# Redesigning a minibinder against a DUF424 domain-containing protein

The target is a DUF424 domain-containing protein from an unclassified Candidatus Micrarchaeota, and the sequence shown may be one domain of it.

Target sequence: MYAKLHEKDYKGFKRRVVAVCDAKLLGKIFESNGHVLDLKAYRSFYEGERVTVTRLGEMLEGIENVNLIGEKSIEAASKHIKVSLEKARIIGGVPHLQYYKL

Starting binder, the first incumbent: GEKVYLIGRASDDDPSLEPGETKYVAYVIDDGKPYAFVITVNDDNEFIVDPADDSDGENLTFNEDDDFSIDKVADLFEFIQGFNMPIVRLKQ

Predicted starting complex, target first:
Amino acid sequence: MYAKLHEKDYKGFKRRVVAVCDAKLLGKIFESNGHVLDLKAYRSFYEGERVTVTRLGEMLEGIENVNLIGEKSIEAASKHIKVSLEKARIIGGVPHLQYYKL
Amino acid sequence: GEKVYLIGRASDDDPSLEPGETKYVAYVIDDGKPYAFVITVNDDNEFIVDPADDSDGENLTFNEDDDFSIDKVADLFEFIQGFNMPIVRLKQ
């Protein structure tokens, strides 16, 4: 799976999100019920470093915001943070879970 | 960008809710482009965000909770847009 840490300054505070995606899903487009999950257009949001479950756990230390795509990515993240596959929205057969604490 | 928000609260009896969770549906017009998404928030102010469909718009209550619903949704939407995340857009 791929993971990428994003940081932006917001009014003197850093906001961070870790994007995680199953490698096989990158570059593809999924659609159902009028919603589009476009991993071709958004490839660069997810395609950072190739990670194991252990390395993902290191990247998730102190992270409160995650954007997760794919069964393997959500399962791996669930070992380190309070997320689960059953909370994911399915788009074109692909689970997508957006979990944020602002 | 000009943004317009409409936020509805789902019934507390919604079977998808766990104890301490509240479900909202947010409708946003941003520079003429419509967005609709579901926000599930818990007692720790953690959000799960999903694209909304037609059934999510059923049985909503449009109460004015001045500080929580609008300000929180606006901050969340700016956060999502600021990172250019793949999100919740109504098809066109």

All structures and all effects on binding below are calculated from modelled interfaces; none is measured by experiment.

## The fourth strand and the first helix

The first mutant is S16H + N45H + L76K. In the incumbent, the binder's Ser16 (loop) sits only lightly near the target's Lys87, and Asn45 (strand 4) lies loosely by the target's Tyr100, Lys101 and Leu102. Leu76, on helix 1, rests against Tyr100 and Leu102. The mutant is predicted to impair binding severely, so the incumbent stays. The model settles on no reliable arrangement, so there are no new contacts to read. Lys76 probably places a charge where a greasy side chain was wanted, but the three mutations are not separated.

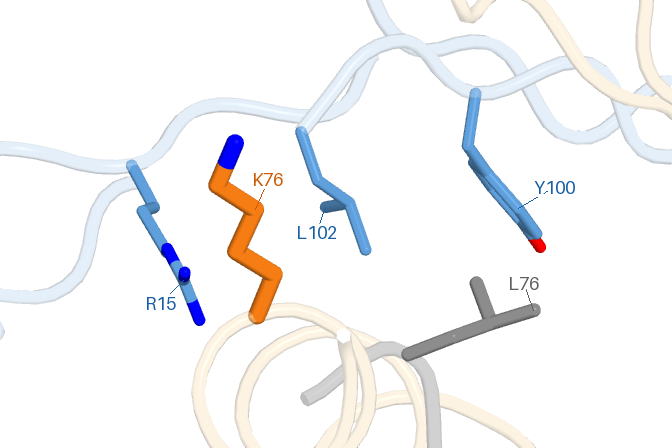
L76K laid onto the incumbent's pose, near the target's Arg15, Tyr100 and Leu102, with the old side chain gray, the new one orange and the target's residues blue. The close-ups each come from a single predicted structure, whose polar contacts are dashed; only those that persist from model to model count as bonds in the text.

The next mutant is D50Q + D53L. The binder's Asp50, on strand 4, lies against the target's Arg89, while Asp53, in the loop that follows, is only loosely near His35 and Arg89. This mutant is predicted to bind better and becomes the incumbent. Gln50 stays against Arg89 and its side chain hydrogen-bonds to the backbone of the target's Lys87; Leu53 now rests on Arg89. Nearby, the binder's Asn45 gains a backbone pairing with the target's Leu102, and Ile48 moves from Lys87 to Tyr99. The longer, uncharged Gln50 may reach what Asp50 could not, though Leu53 may share the credit.

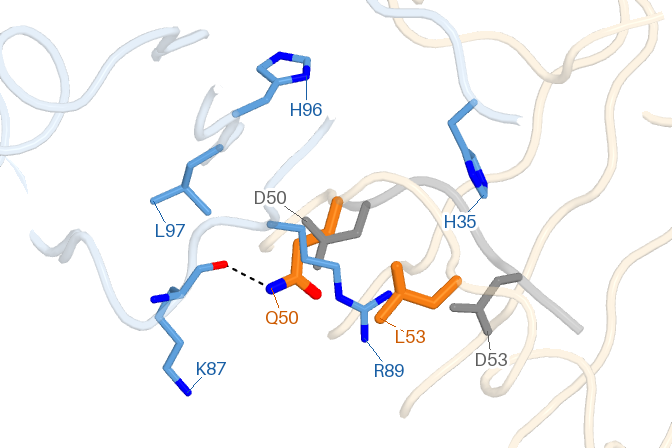
D50Q and D53L beside the target's His35, Lys87, Arg89, Leu97 and His96.

## Pro51 and the loop beyond it

V41I + P51A + N84G comes next. The binder's Val41 (strand 3) has no steady target contact, and Asn84 (loop) is only lightly near Tyr42. Pro51, at the end of strand 4, lies against the target's Arg89 and Ile91, and its backbone hydrogen-bonds to Arg89. The mutant is expected to reduce affinity greatly, and the incumbent is kept. No dependable pose emerges. Alanine is smaller than proline and may cover Arg89 and Ile91 less well, but the other two mutations could also contribute.

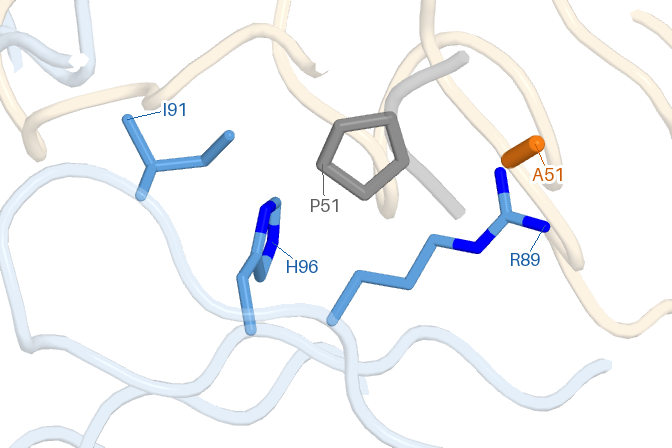
P51A laid onto the incumbent's pose, near the target's Arg89, Ile91 and His96.

In V38T + L53E, the binder's Val38 (strand 3) is loosely near the target's Arg89, and Leu53 rests against that same arginine. Binding is predicted to be essentially unchanged, so the incumbent remains. Thr38 gains a hydrogen bond to Arg89, and Glu53 keeps its contact while adding a salt bridge. In exchange, Pro51 no longer rests on Arg89. The new polar contacts are perhaps offset by that loss.

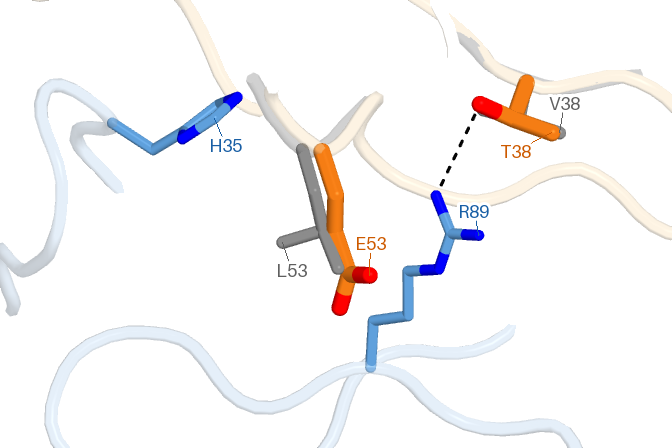
L53E and V38T around the target's His35 and Arg89.

The mutant N45K + D56V alters two residues with defined partners. The binder's Asn45 pairs backbone to backbone with the target's Leu102, and Asp56, in the loop after strand 4, forms a salt bridge with Arg89. Predicted binding is much worse, and neither mutation is carried forward. Lys45 is left only loosely near Tyr100, Lys101 and Leu102, without the backbone pairing. Val56 makes no steady contact, and Ile80 on helix 1 comes away from Tyr100. Uncharged valine cannot replace the salt bridge, which may be part of the loss.

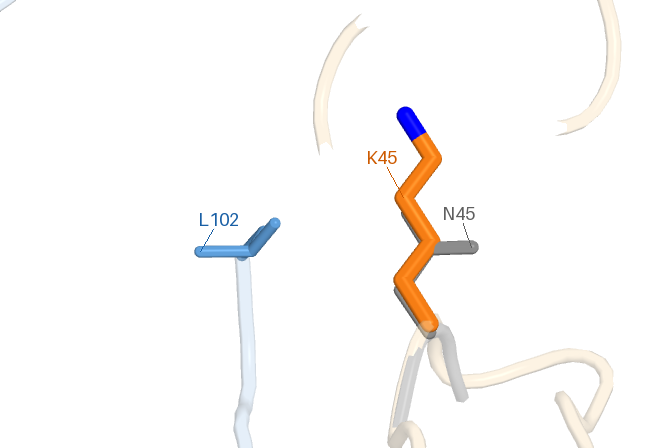
N45K near the target's Leu102.

P51A + I87P returns to Pro51, still against the target's Arg89 and Ile91 with its backbone bond to Arg89. The binder's Ile87, in the C-terminal loop, has no steady target contact. The mutant is predicted to impair binding strongly, and the incumbent holds. Again the model gives no trustworthy pose, so contacts cannot explain the result. P51A has now appeared in two strongly weakened mutants, each time in company.

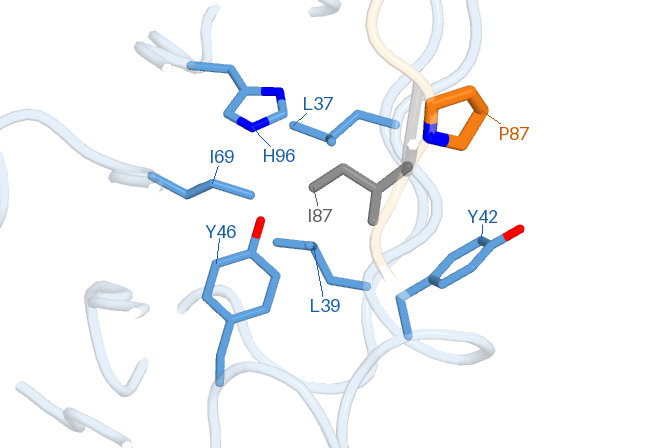
I87P in the region of the target's Leu37, Leu39, Tyr42, Tyr46, Ile69 and His96.

## The C-terminal loop

D54Y + R89L changes a loop residue without steady target contact, Asp54, and the binder's own Arg89, which pairs through its backbone with the target's Val36 and also lies against it. A large loss of affinity is expected, and the incumbent stays. Yet Leu89 keeps both contacts, and Tyr54 gains none. What changes is the pose: the binder's Lys3, Val4 and Tyr5 move onto the target's Tyr99, Tyr100 and Lys87, while Asn45 loses its pairing with Leu102 and Glu46 loses Tyr99. The loss of these strand 4 contacts may matter more than anything visible at the mutated sites.

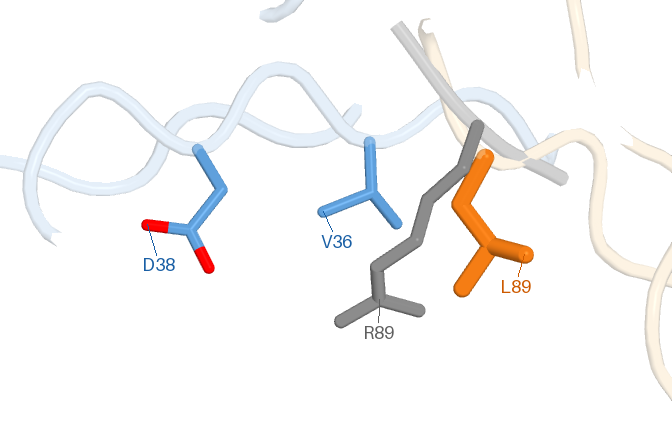
R89L beside the target's Val36 and Asp38.

I80L + M85V + V88P keeps all three positions apolar. The binder's Ile80 (helix 1) lies on the target's Tyr100, and Met85 (loop) on Phe45 and Tyr100. Val88, farther along the loop, meets His35, Leu37, Ile91 and His96. This mutant is predicted to improve binding, and all three mutations join the incumbent. Leu80 keeps Tyr100, Val85 keeps only Phe45, and Pro88 keeps all its neighbours except His35. Phe83 also reaches Arg16. The mutated positions gain no new partners, so the contacts do not explain the improvement.

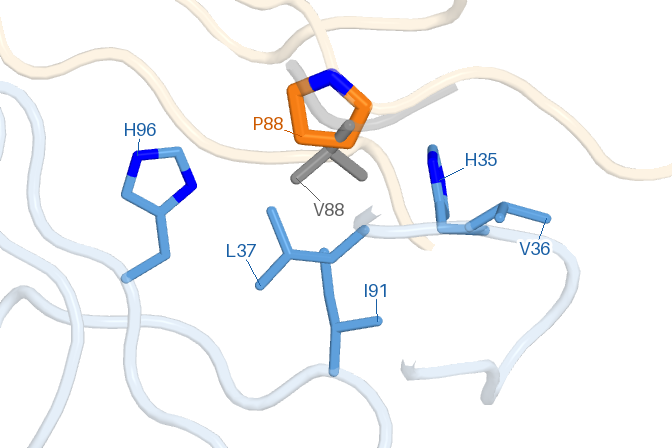
V88P among the target's His35, Val36, Leu37, Ile91 and His96.

## Across strand, helix and loop

I7L + I48L + D75A starts from Ile7 (strand 1), which has no steady target contact, and Ile48 (strand 4), which lies on the target's Leu97 and Tyr99. Asp75, on helix 1, makes a salt bridge with Lys11 and a backbone hydrogen bond to Tyr10. The mutant is predicted to bind worse, and the incumbent is retained. Leu48 trades Leu97 for Lys87, while Ala75 loses both of its bonds. Glu46 also lets go of Tyr99, and Leu76 of Leu102. Alanine has no charge to offer Lys11, a plausible contribution among three mutations.

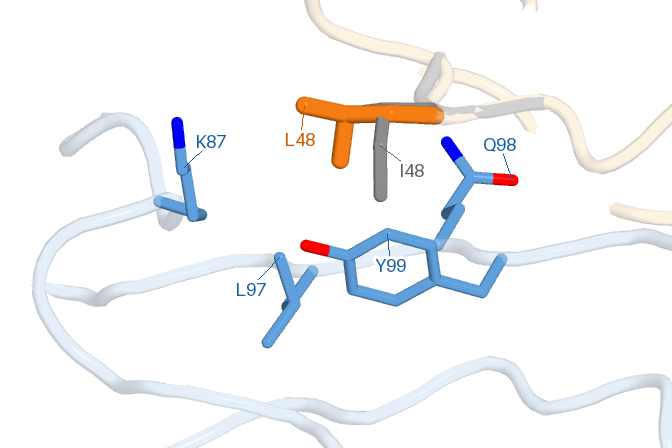
I48L beside the target's Lys87, Leu97, Gln98 and Tyr99.

N45I + D56W + P88W replaces Asn45, paired with the target's Leu102; Asp56, bridged to Arg89; and Pro88, which lies against Leu37, Ile91 and His96. Affinity is expected to be sharply reduced, so the incumbent is unchanged. Ile45 loses the pairing and Trp56 finds no steady partner. Trp88 does gain contacts with Asp38 and Tyr42 and a hydrogen bond to His96, but the binder's adjacent Arg89 loses Val36 entirely. Tryptophan is far bulkier than proline and may disturb that neighbour.

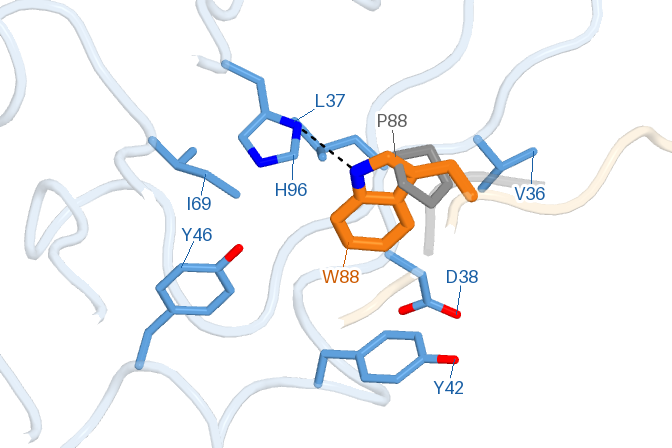
P88W near the target's Val36, Leu37, Asp38, Tyr42, Tyr46, Ile69 and His96.

In F83L + V85A, the binder's Phe83, on helix 1, spans the target's His6, Glu7, Lys8, Arg15, Arg16 and Val17, and Val85 lies on Phe45. Binding is predicted to be much weaker, and the incumbent stands. Leu83 holds only His6 and Lys8 from the old set and adds Phe45; Ala85 still meets Phe45. The pose shifts too, with Glu2 and Lys3 engaging Leu102 and Tyr99 as Asn45 and Glu46 lose their strand contacts. Leucine is smaller than phenylalanine and lacks its ring, which probably explains the narrower coverage.

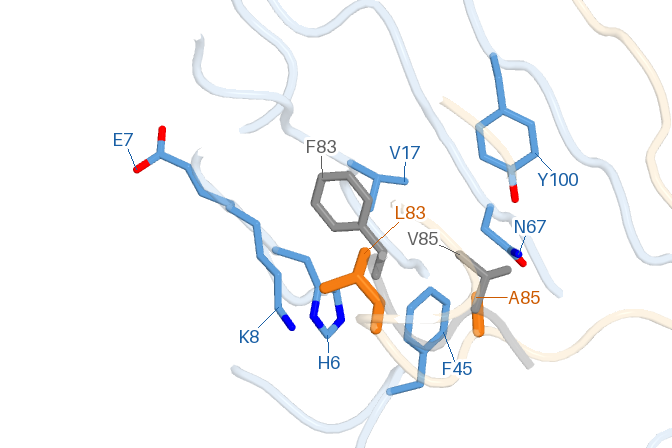
F83L and V85A near the target's His6, Glu7, Lys8, Val17, Phe45, Asn67 and Tyr100.

A36I + N45D pairs Ala36 (strand 3), loosely near the target's His35, with Asn45 and its backbone bond to Leu102. The mutant is predicted to impair binding, though less drastically than the one before it, and is not carried forward. Ile36 has no steady contact. Asp45 stays loosely near Tyr100, Lys101 and Leu102 but loses the pairing, which may contribute to the decline. New contacts from Ser16 and Ile48 to Lys87 evidently do not compensate.

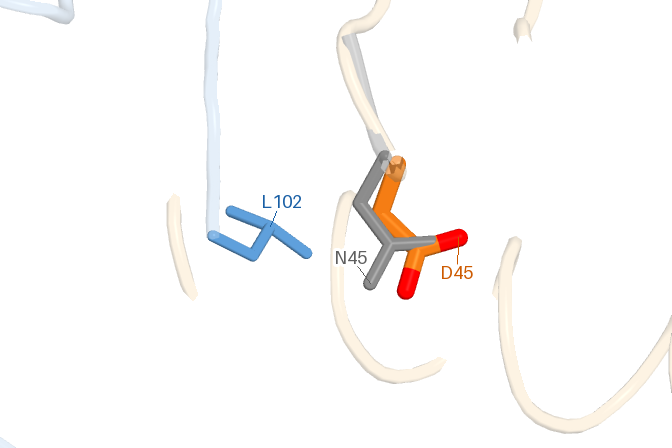
N45D near the target's Leu102.

## Charges around the rim

E18Q + D56E + E78M touches three acidic residues. The binder's Glu18 (loop) bridges to the target's Lys87, Asp56 to Arg89, and Glu78 (helix 1) to Lys11 while also lying on Tyr10. No real change in affinity is predicted, and the incumbent stays. Gln18 loses its contact, Glu56 keeps its salt bridge, and Met78 is only loosely near Tyr10. The bridges from Glu18 and Glu78 may therefore add little, unless D56E hides a cost.

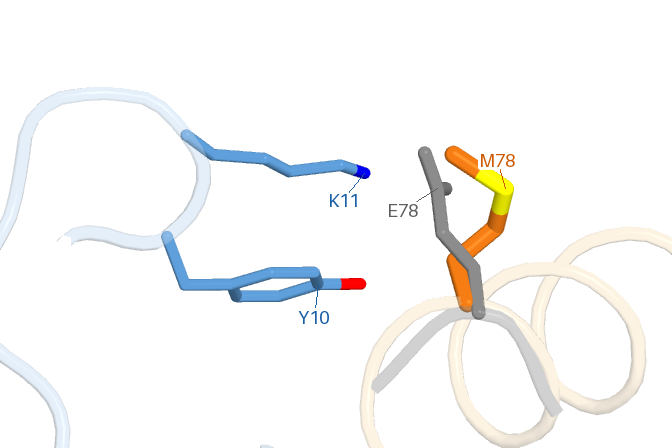
E78M beside the target's Tyr10 and Lys11.

D75E + F83E + K91A involves Asp75, bonded to the target's Tyr10 and Lys11, and Phe83 with its broad contact from His6 to Val17. The binder's Lys91 (loop) bridges to Glu31, lies on Val36 and pairs through its backbone with Gly34. The mutant is predicted to bind far worse, so the incumbent is kept. The model yields no pose worth interpreting. Glu83 gives up the aromatic ring, a likely cost, but K91A and D75E remain possible contributors.

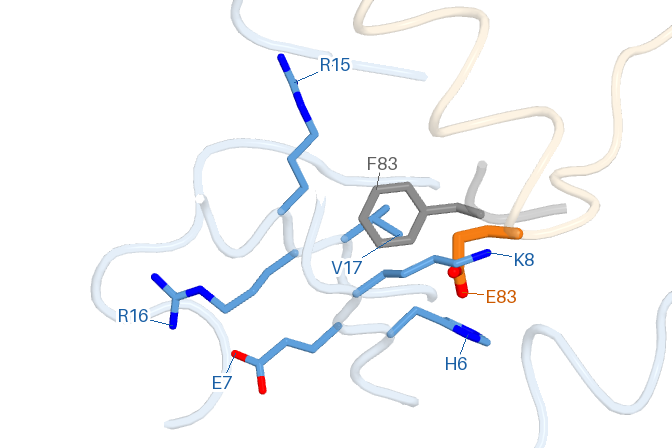
F83E near the target's His6, Glu7, Lys8, Arg15, Arg16 and Val17.

## Aromatic anchors and their neighbours

E18Q + F47Q + R89V includes the binder's Phe47, on strand 4, which lies against the target's Tyr100 and Leu102 and pairs by backbone with Tyr100. Glu18 bridges to Lys87, and the binder's Arg89 pairs with Val36. Binding is predicted to suffer badly, and the incumbent survives. Gln18 and Gln47 have no steady contact, whereas Val89 keeps both of Arg89's. The pose shifts, and Asn45 and Glu46 lose their partners. Polar glutamine is probably a poor substitute for phenylalanine here.

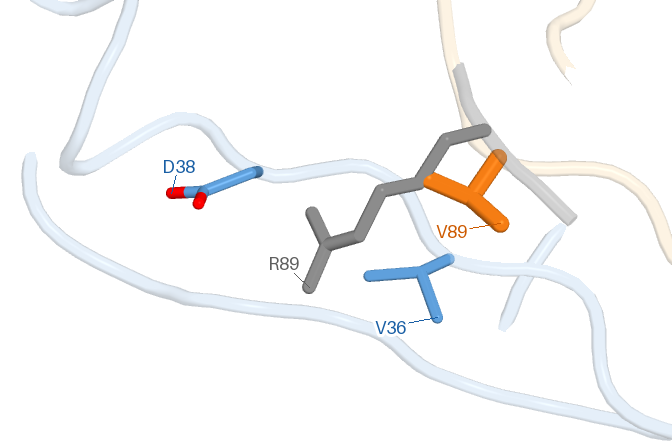
R89V beside the target's Val36 and Asp38.

F47W + F79Y + L90F keeps aromatic or apolar character throughout. Phe47 has the contacts just described; Phe79, on helix 1, lies among the target's Tyr10, Arg15, Val17, Asn65, Tyr100 and Leu102; and Leu90 (loop) meets His35. The mutant is expected to reduce affinity greatly and is set aside. Trp47 and Phe90 keep their contacts. Tyr79 gains a hydrogen bond to Asn65 but loses Tyr10 and Leu102, and Asn45's pairing disappears. Tyrosine's added hydroxyl may fit this crowded site poorly.

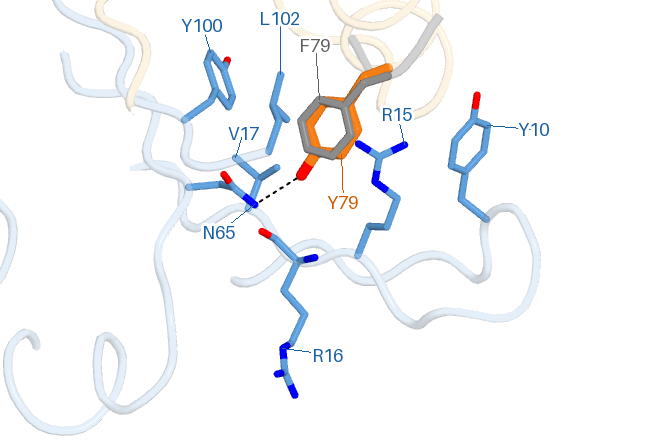
F79Y among the target's Tyr10, Arg15, Arg16, Val17, Asn65, Tyr100 and Leu102.

I7L + A36L changes two strand residues: Ile7, without a steady target contact, and Ala36, loosely near the target's His35. The mutant is predicted to bind worse, and the incumbent remains. Leu7 and Leu36 have the same sparse surroundings as before, so the contacts offer no explanation.

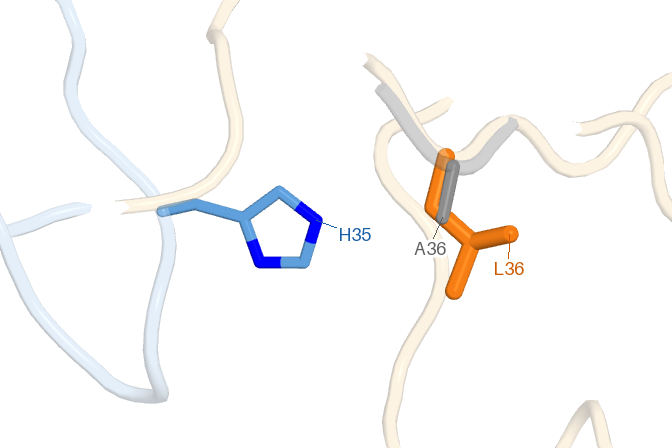
A36L near the target's His35.

N45R + P51K + L90V changes Asn45, paired with the target's Leu102; Pro51, set against His35, Arg89 and Ile91; and Leu90, resting on His35. Binding is predicted to be severely impaired, and the incumbent is unchanged. No reliable pose is found. Lys51 would bring a positive charge close to the target's Arg89, a likely but unisolated problem.

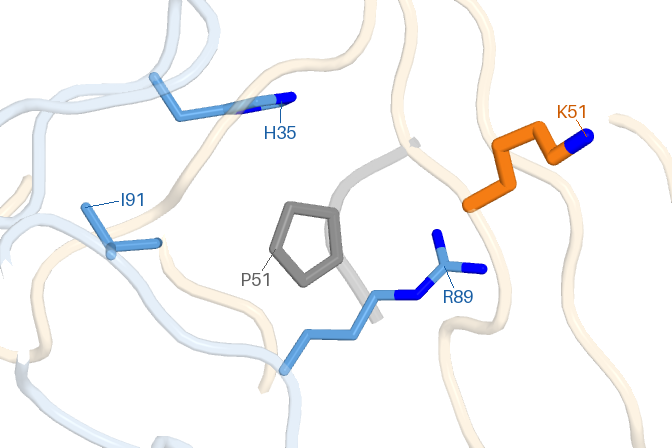
P51K laid onto the incumbent's pose, near the target's His35, Arg89 and Ile91.

## The resulting design

The overall best is the incumbent carrying D50Q, D53L, I80L, M85V and V88P, predicted to bind much better than the starting design.

Final binder: GEKVYLIGRASDDDPSLEPGETKYVAYVIDDGKPYAFVITVNDDNEFIVQPALDSDGENLTFNEDDDFSIDKVADLFEFLQGFNVPIPRLKQ

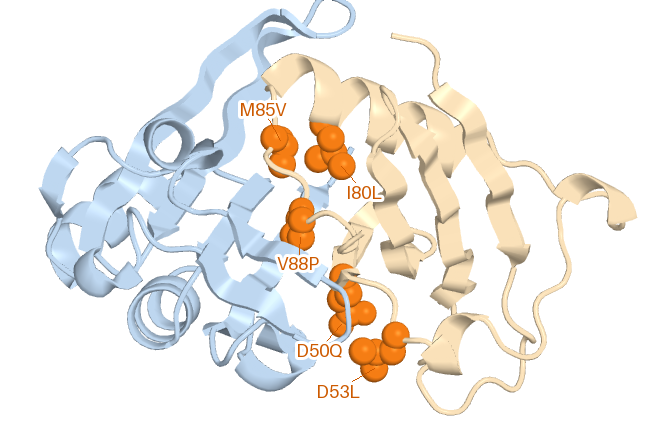
The whole final complex, with the target pale blue, the binder pale orange and the side chains that differ from the start shown as orange spheres.

## What this target wants from a binder

The predictions favor a strand that runs along the target's Gln98 to Leu102, held by backbone pairing from the binder's Asn45, Phe47 and Val49. Asn45 is best left alone: histidine, lysine, isoleucine, aspartate and arginine all appear in weakened mutants, though always in company. Position 47 favors an aromatic residue. Tryptophan keeps the contacts, but its mutant still does poorly.

Helix 1 needs apolar side chains at positions 76, 79, 80 and 83, with phenylalanine favored at 79 and 83. Beside the target's Arg89, the predictions favor Gln50, Pro51 and Leu53; Glu53 appears tolerable, while alanine and lysine at 51 occur only in strongly weakened mutants. In the C-terminal loop, compact Val85 and Pro88 are favored.

Among the charges, an acid at position 56 suits the target's Arg89. Asp75 and Lys91 also seem worth keeping, on less certain evidence, whereas Glu18 and Glu78 look more dispensable.

The things to avoid are charge on the apolar helix face, bulk at position 88, and casual changes at the binder's Arg89 or at quiet positions such as Ile7 and Ala36. Mutants with those changes decline even where local contacts barely alter, and because the mutations came in groups, the blame stays shared.